Scientist: The target is the Swi5-dependent recombination DNA repair protein 1 homolog from Branchiostoma floridae: MQKMQPQKVEGDSIKYSTATTIDPCAYHKTMNKAGTQDTQTCMRKQEIGDLLAEKQKLQDVIDQNEEKLRRLNLIKHHKADLSKLQQLIVKWQQVSQQVLLQLQERAPADQRPTLGQLMDHMGIDENILQLDREQDCFN

The starting design is a 92-residue minibinder: MSDEEEEEIEELERKKDGLSKDAIDRIMRSLDKEFEEAEKRAKRQIRKRAKKGDDDPEDDDDVVPILVDKLVDLKPLKRLLVYLKDVLIALD

The two are predicted to dock like this:
């Protein structure tokens, strides 16, 4: 039943709206004790409470979606900053790679170390510069 | 700024001999300026996010943690290039 009772929507004052089913609310209530009407009134009150709970659920979904849209717009603004930092990282990597290649070329040709040997002697993590040891090059 | 442009032109003229110490130092200064500006913008965004308290840790779409990670990754690269420049100078 898609108009499920409160299971999904008893969030706000639900326990009190449904609890009046046989409530002989003894003192302030004064009339309308027709058994058939009591049943219809109870069902109508429960139906109204269910609709209010559904409205609140829909409002919560709307609020969540608006928050997600706001975050996506913030991500769009920050994407340029992220791209700039990534470009700077690549530029630093490229210059470091060129210096290492220049150091390799200054060694005598018959004693020229590989890039991996150079980086190992200098204590440089190969993953920082994306070294390919087998091909002796940078990726 | 104007000083950096002149050094870039001199670096291009020396391409055949590889990167000189001066060209490396000039490139490092230019990159440091760009990095400092990007770092300030990223840190400003981190502070703005913390003040609003809108951070949702279950939603990893947030760019701010990615910016922080990139700043952390960049520090070892900057140290590496300073070290490599010093080695190149010592070989002269």

Where do they meet?

Colleague: The binder's second and third helices lie along a helical stretch of the target, from charged Arg71 and Asp81, past hydrophobic Leu85, Ile89 and Trp92, to Leu103 and Arg106. The target's Met122, Ile124, Ile128 and Leu129 flank the site. Nothing here is measured in a lab: structures and outcomes alike come from computational prediction.

Scientist: I only have budget for binder variants that improve binding. Does p.Ile27Val + p.Lys70Arg + p.Leu81Val qualify?

Colleague: It doesn't; predicted binding goes down. In the starting design, Leu81 in the third helix rests against the target's Trp92, Val95 and Ser96, Lys70 meets target Leu85, and Ile27 grazes target Val95. Valine may be too short at 81, but the variant cannot be placed reliably, so the cause is uncertain.

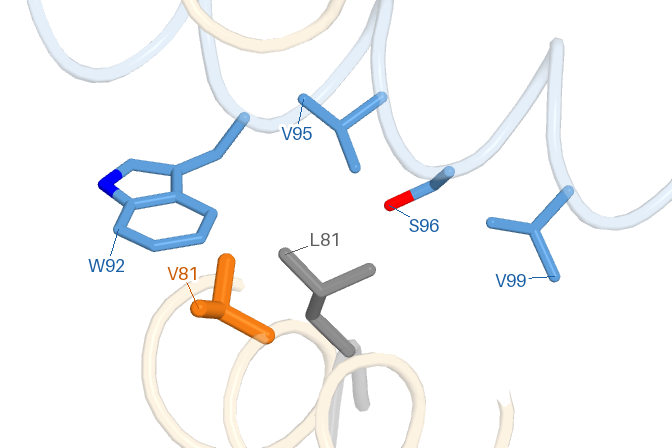
Binder p.Leu81Val near target Trp92, Val95, Ser96 and Val99, with the old side chain gray, the new one orange and target residues blue. Here and below, any dashes link polar atoms that lie close in one sampled model; the text follows the consensus of the predictions, so the two can differ.

Scientist: Would you keep p.Asp61Glu + p.Lys70Tyr + p.Leu88Met or drop it?

Colleague: Drop it; predicted binding suffers, and the binder's position becomes uncertain. Loop residue Asp61 has no lasting contact, while Lys70 touches target Leu85 and binder Leu88 touches target Leu103 and Arg106. A rigid ring may fit poorly in place of flexible lysine, though the methionine could also be responsible.

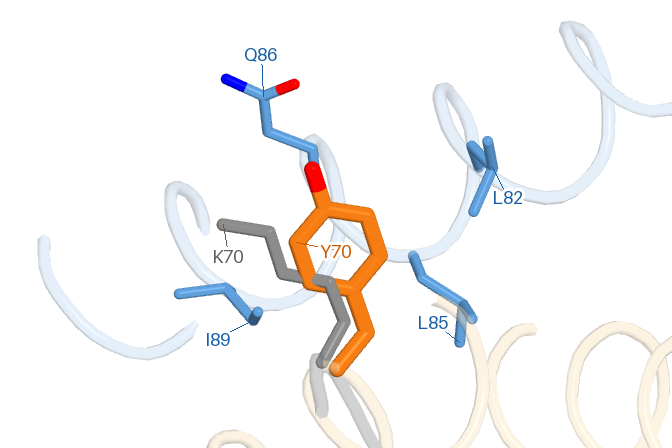
Binder p.Lys70Tyr near target Leu82, Leu85, Gln86 and Ile89.

Scientist: If I introduce p.Asp17Leu + p.Leu91Met, what happens to binding?

Colleague: It is predicted to stay put. Loop position 17 trades a faint contact with target Gln102 for one with Glu105. Near the binder's end, Met91 settles against target Leu103 and Arg106, which leucine only brushes, without evident benefit.

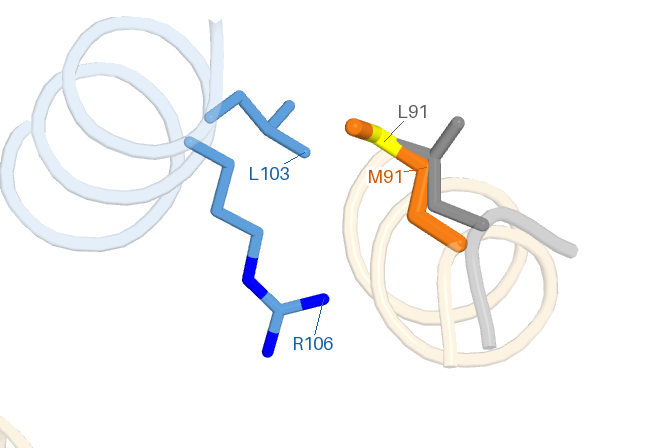
Binder p.Leu91Met near target Leu103 and Arg106.

Scientist: Should p.Ile66Met + p.Leu84Ser be avoided?

Colleague: Yes, predicted binding drops. Binder Ile66 originally meets target Leu82, and Leu84 nestles among target Ser96, Val99 and Leu100. Small, polar serine probably leaves that largely hydrophobic patch unfilled, although no dependable structure emerges to show it.

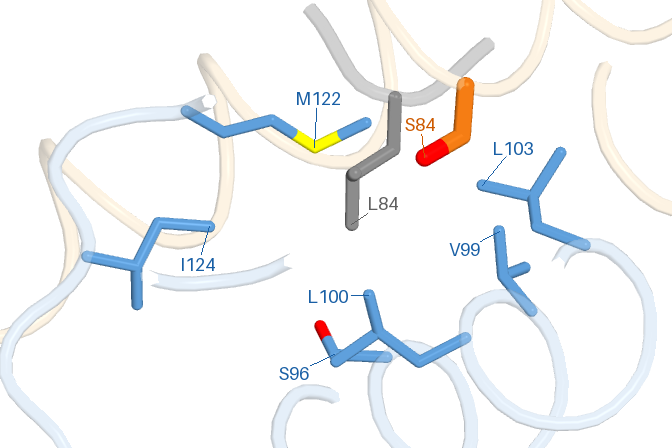
Binder p.Leu84Ser near target Ser96, Val99, Leu100, Leu103, Met122 and Ile124.

Scientist: Does p.Glu34Leu + p.Lys78Leu + p.Val87Phe qualify as an improvement?

Colleague: It doesn't; computed binding goes down, with no trustworthy placement. Leucine cannot keep the salt bridge from second-helix Glu34 to target Lys84. The variant also replaces Lys78, which lies against target Trp92, and adds bulk where Val87 meets target Leu103. Any of these could matter.

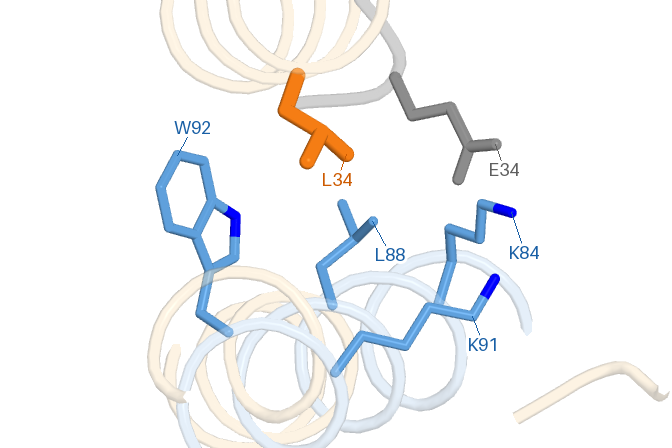
Binder p.Glu34Leu, laid onto the earlier design's pose, near target Lys84, Leu88, Lys91 and Trp92.

Scientist: Keep or drop p.Leu31Ala + p.Leu84Ser?

Colleague: Drop it; modelled binding suffers, and the fit is again unresolved. Alanine shortens binder Leu31, which covers target Lys91 and Trp92. Serine at 84 has now accompanied a decline with different partners, suggesting that the patch around target Val99 needs a substantial nonpolar side chain.

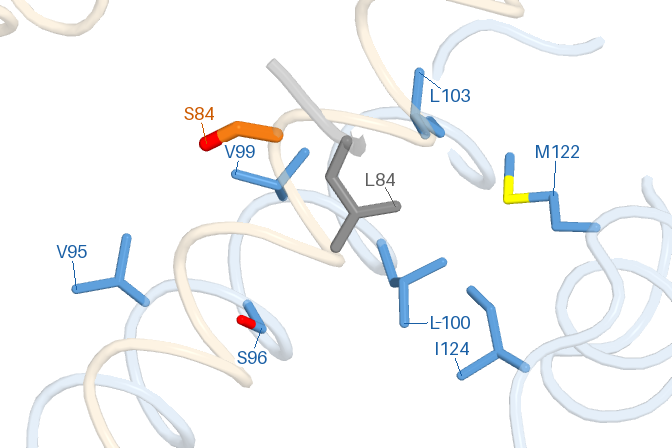
Binder p.Leu84Ser, laid onto the earlier design's pose, near target Val95, Ser96, Val99, Leu100, Leu103, Met122 and Ile124.

Scientist: What happens with p.Asp60Glu + p.Asp73Met?

Colleague: Predicted binding increases, so both mutations carry forward in the best design so far. Third-helix Asp73 has no lasting contact, whereas Met73 reaches target Ile89. Replacing a charge with a nonpolar chain beside isoleucine plausibly helps, though it isn't tested alone. Loop position 60 stays unengaged. Elsewhere, binder Gln45 gains a hydrogen bond to target Asp81, and Asp32 leaves target Trp92.

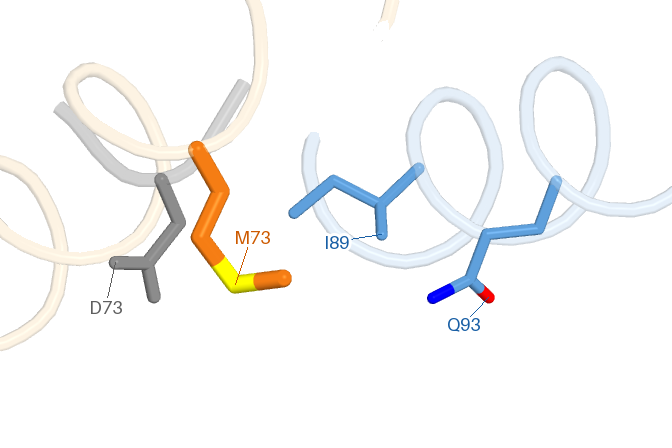
Binder p.Asp73Met near target Ile89 and Gln93.

Scientist: Should I avoid p.Pro57Ala + p.Leu81Pro?

Colleague: Yes, predicted binding drops sharply from the best design so far. Binder Pro81 still touches target Trp92 but loses Val95, and loop position 57 gives up a glancing contact with target Arg71. Proline lacks the backbone hydrogen needed for helical hydrogen bonding, so it may also distort the third helix.

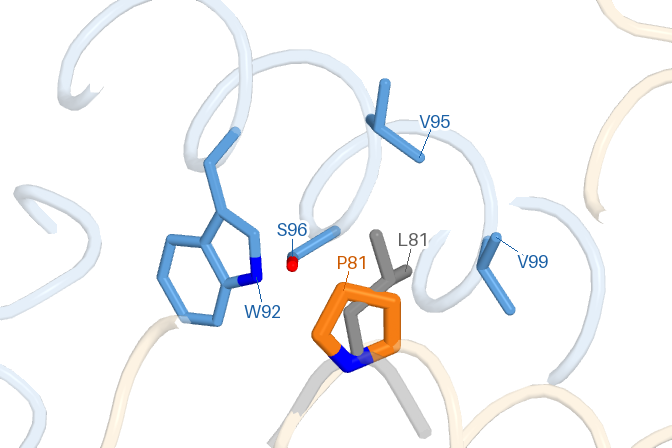
Binder p.Leu81Pro near target Trp92, Val95, Ser96 and Val99.

Scientist: Is p.Met1Tyr + p.Leu77Phe + p.Leu81Asn worth my budget?

Colleague: It isn't; predicted binding falls steeply, leaving no credible arrangement. Binder Met1 only skims the target, but Leu77 sits among target Ile89, Trp92, Gln93 and Ile128. Phenylalanine might crowd that space, while asparagine at 81 would put a polar amide against target Trp92 and Val95.

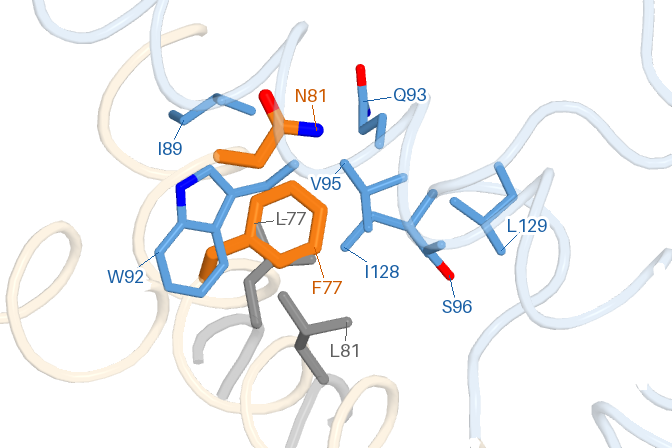
Binder p.Leu77Phe + p.Leu81Asn near target Ile89, Trp92, Gln93, Val95, Ser96, Ile128 and Leu129.

Scientist: Would you keep p.Asp55Arg + p.Leu80Phe?

Colleague: Drop it; predicted binding suffers badly, and the complex is too uncertain to read. Third-helix Leu80 fits against target Ile124, Ile128 and Leu129, where an aromatic ring may be too large. Binder Asp55 has no regular partner, but reversing its charge could also contribute.

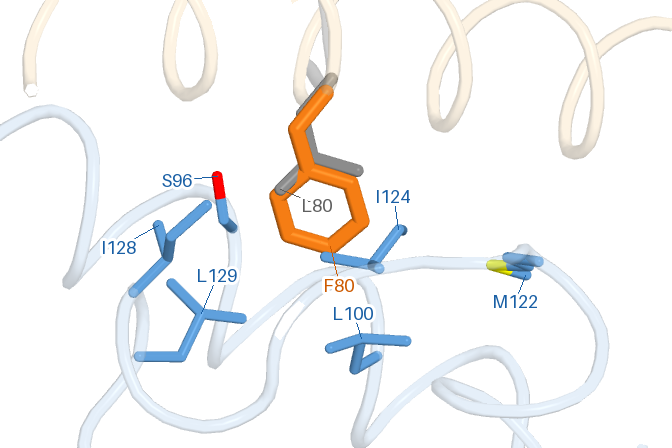
Binder p.Leu80Phe near target Ser96, Leu100, Met122, Ile124, Ile128 and Leu129.

Scientist: Suppose I introduce p.Leu81Met + p.Leu91Ala.

Colleague: Predicted binding decreases. Met81 keeps target Trp92 and Val95, and Ala91 remains marginal beside target Leu103 and Arg106. Binder Leu74 loses target Leu88, but the contacts offer little explanation. Every replacement at 81 accompanies a decline, hinting that leucine's shape matters.

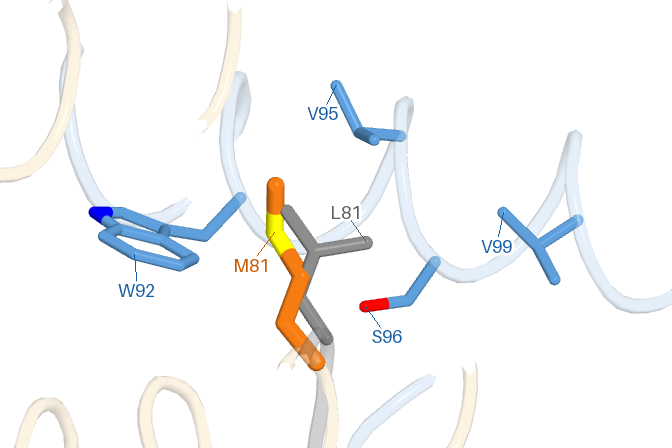
Binder p.Leu81Met near target Trp92, Val95, Ser96 and Val99.

Scientist: Is p.Ala42Gly + p.Leu80Met one to avoid?

Colleague: Yes, computed binding plunges, and the binder finds no convincing position. Ala42 only brushes target Leu85, but glycine can destabilize its helix. Methionine keeps position 80 hydrophobic, so, taken with the phenylalanine variant, the cluster around target Ile124 may prefer leucine's branched shape.

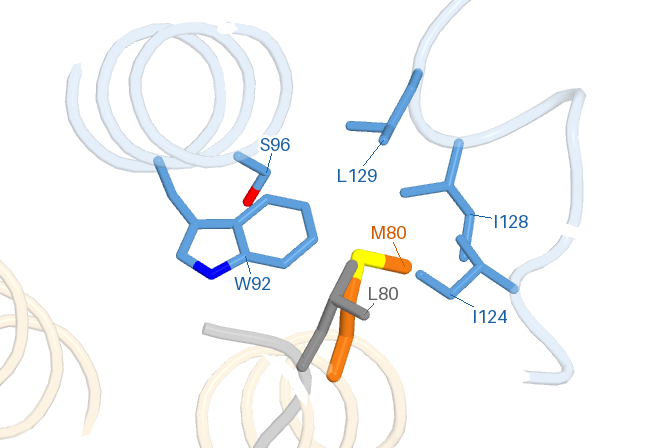
Binder p.Leu80Met near target Trp92, Ser96, Ile124, Ile128 and Leu129.

Scientist: Does p.Asp17Gly + p.Arg41Ser + p.Ile66Gln qualify?

Colleague: It qualifies; predicted binding goes up, and all three join the best design so far. Second-helix Ser41 hydrogen-bonds to target Asp81, replacing arginine's salt bridge, and Gln66 retains target Leu82. Gly17 hardly touches the target, but may let its loop adjust, since binder Leu19 trades packing on target Gln102 for a backbone hydrogen bond. Binder Gln45 also gains target His77, and Lys70 gains target Gln86. No single mutation can take the credit.

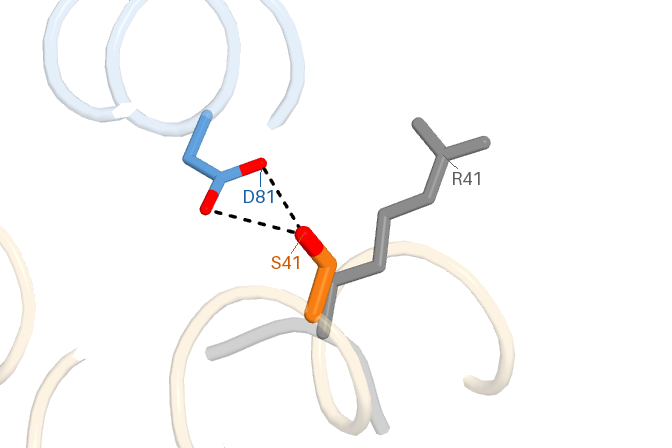
Binder p.Arg41Ser near target Asp81.

Scientist: Keep or drop p.Gln45His + p.Leu74Tyr + p.Leu91Phe?

Colleague: Either way; predicted binding doesn't shift, so I leave it behind. His45 keeps the hydrogen bond to target Asp81 but loses the one to His78. Tyr74 retains target Trp92 while losing Leu88 and Ile89, and Phe91 gains firmer contact with target Leu103. Gains and losses may cancel.

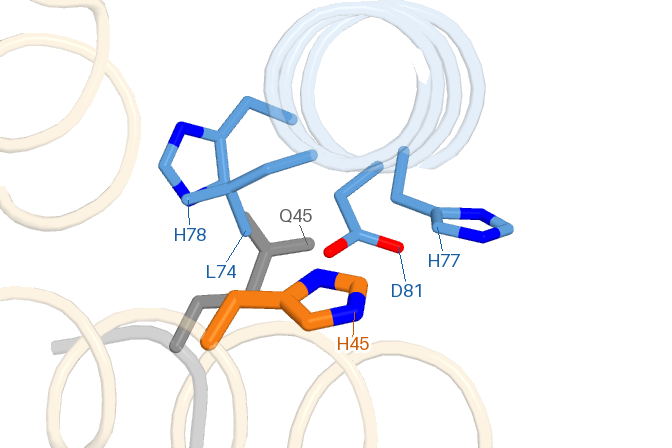
Binder p.Gln45His near target Leu74, His77, His78 and Asp81.

Scientist: What does p.Glu10Asp + p.Ala38Met + p.Leu71Gln do?

Colleague: Modelled binding decreases. Binder position 10 stays clear of the target. Met38 reaches beyond target Leu85 to Asp81 and Lys84, while polar Gln71 nearly lets go of Leu85. The binder's Glu34 salt bridge to target Lys84 disappears, as do hydrogen bonds from Ser41 to target Asp81 and Gln45 to target His78. Methionine's bulk may displace these polar pairs.

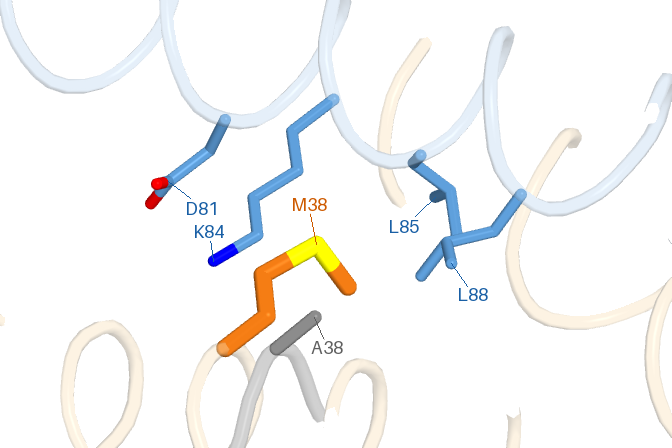
Binder p.Ala38Met near target Asp81, Lys84, Leu85 and Leu88.

Scientist: Should p.Leu19Tyr + p.Leu71Met be avoided?

Colleague: Not necessarily; it is predicted to be neutral, and isn't carried forward. Tyr19 adds target Val95 while keeping Gln98 and the backbone hydrogen bond to Gln102, which needs no particular side chain. Met71 holds target Leu85, unlike glutamine, suggesting that nonpolar character suits this position.

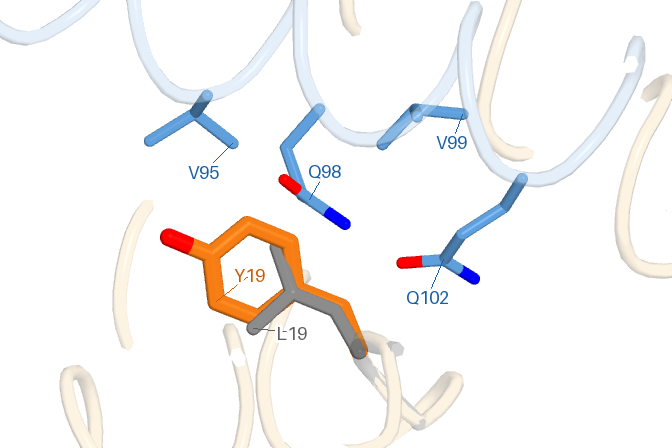
Binder p.Leu19Tyr near target Val95, Gln98, Val99 and Gln102.

Scientist: Does p.Leu74Ile + p.Val87Ala earn a place in my budget?

Colleague: It does; predicted binding goes up, making this the best design so far. Ile74 keeps target Ile89 and Trp92 but releases Leu88, and Ala87 still meets target Leu103. Binder Tyr83 gains a hydrogen bond to the backbone of target Met122. Binder Leu91 closes onto target Leu103 and Arg106, as binder Leu88 leaves that arginine. The smaller alanine may let the helix end settle closer, though either mutation could be responsible.

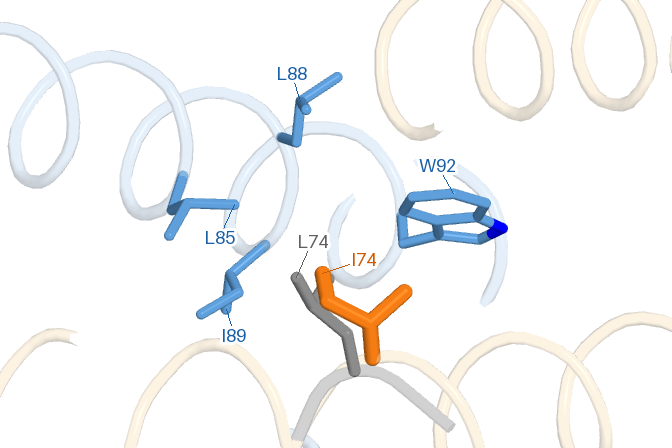
Binder p.Leu74Ile near target Leu85, Leu88, Ile89 and Trp92.

Scientist: Would you keep p.Ile9Val + p.Lys16Ala + p.Val63Leu?

Colleague: Either way; predicted binding doesn't shift, so the best design so far stands. First-helix positions 9 and 16 have no lasting target contact before or after. Leu63 keeps target His78 and exchanges Leu82 for Ile75. Binder Lys70 loses target Leu82 and Gln86, while binder Leu88 regains target Arg106, apparently an even trade.

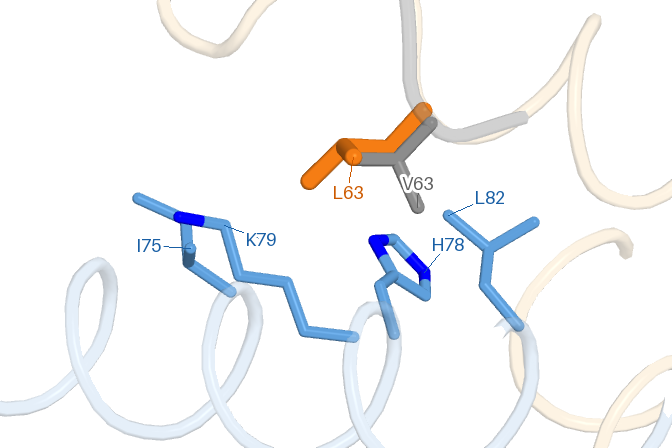
Binder p.Val63Leu near target Ile75, His78, Lys79 and Leu82.

Scientist: Which design is best overall?

Colleague: The one carrying p.Asp17Gly + p.Arg41Ser + p.Asp60Glu + p.Ile66Gln + p.Asp73Met + p.Leu74Ile + p.Val87Ala. It is predicted to bind far better than the start, with a confidently modelled interface: MSDEEEEEIEELERKKGGLSKDAIDRIMRSLDKEFEEAEKSAKRQIRKRAKKGDDDPEDEDDVVPQLVDKLVMIKPLKRLLVYLKDALIALD

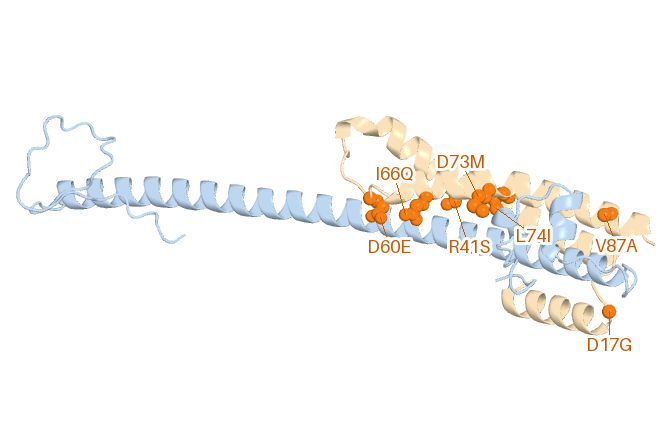
The whole final complex, with the target pale blue, the binder pale orange and side chains that differ from the start as orange spheres.

Scientist: So what does this target want from a binder?

Colleague: The predictions favor a hydrophobic stripe along the binder's third helix, with leucines at 77, 80, 81 and 84 against the target's Trp92, Val95, Val99 and the cluster around Ile128. They also favor methionine at 73 and isoleucine at 74 beside target Ile89, a nonpolar chain at 71 on target Leu85, and a small residue at 87 facing target Leu103.

Around that core, the favored design pairs binder Glu34 with target Lys84 and Lys91, Ser41 with target Asp81, Gln45 with target His78, and Asp56 and Asp92 with target Arg71 and Arg106. Binder positions 19, 63 and 91 appear more tolerant.

Because mutations come in groups, each preference is an inference. Still, the predictions argue against polar residues or proline in the leucine stripe, even conservative swaps at 80 and 81, and extra bulk at 38 or 87.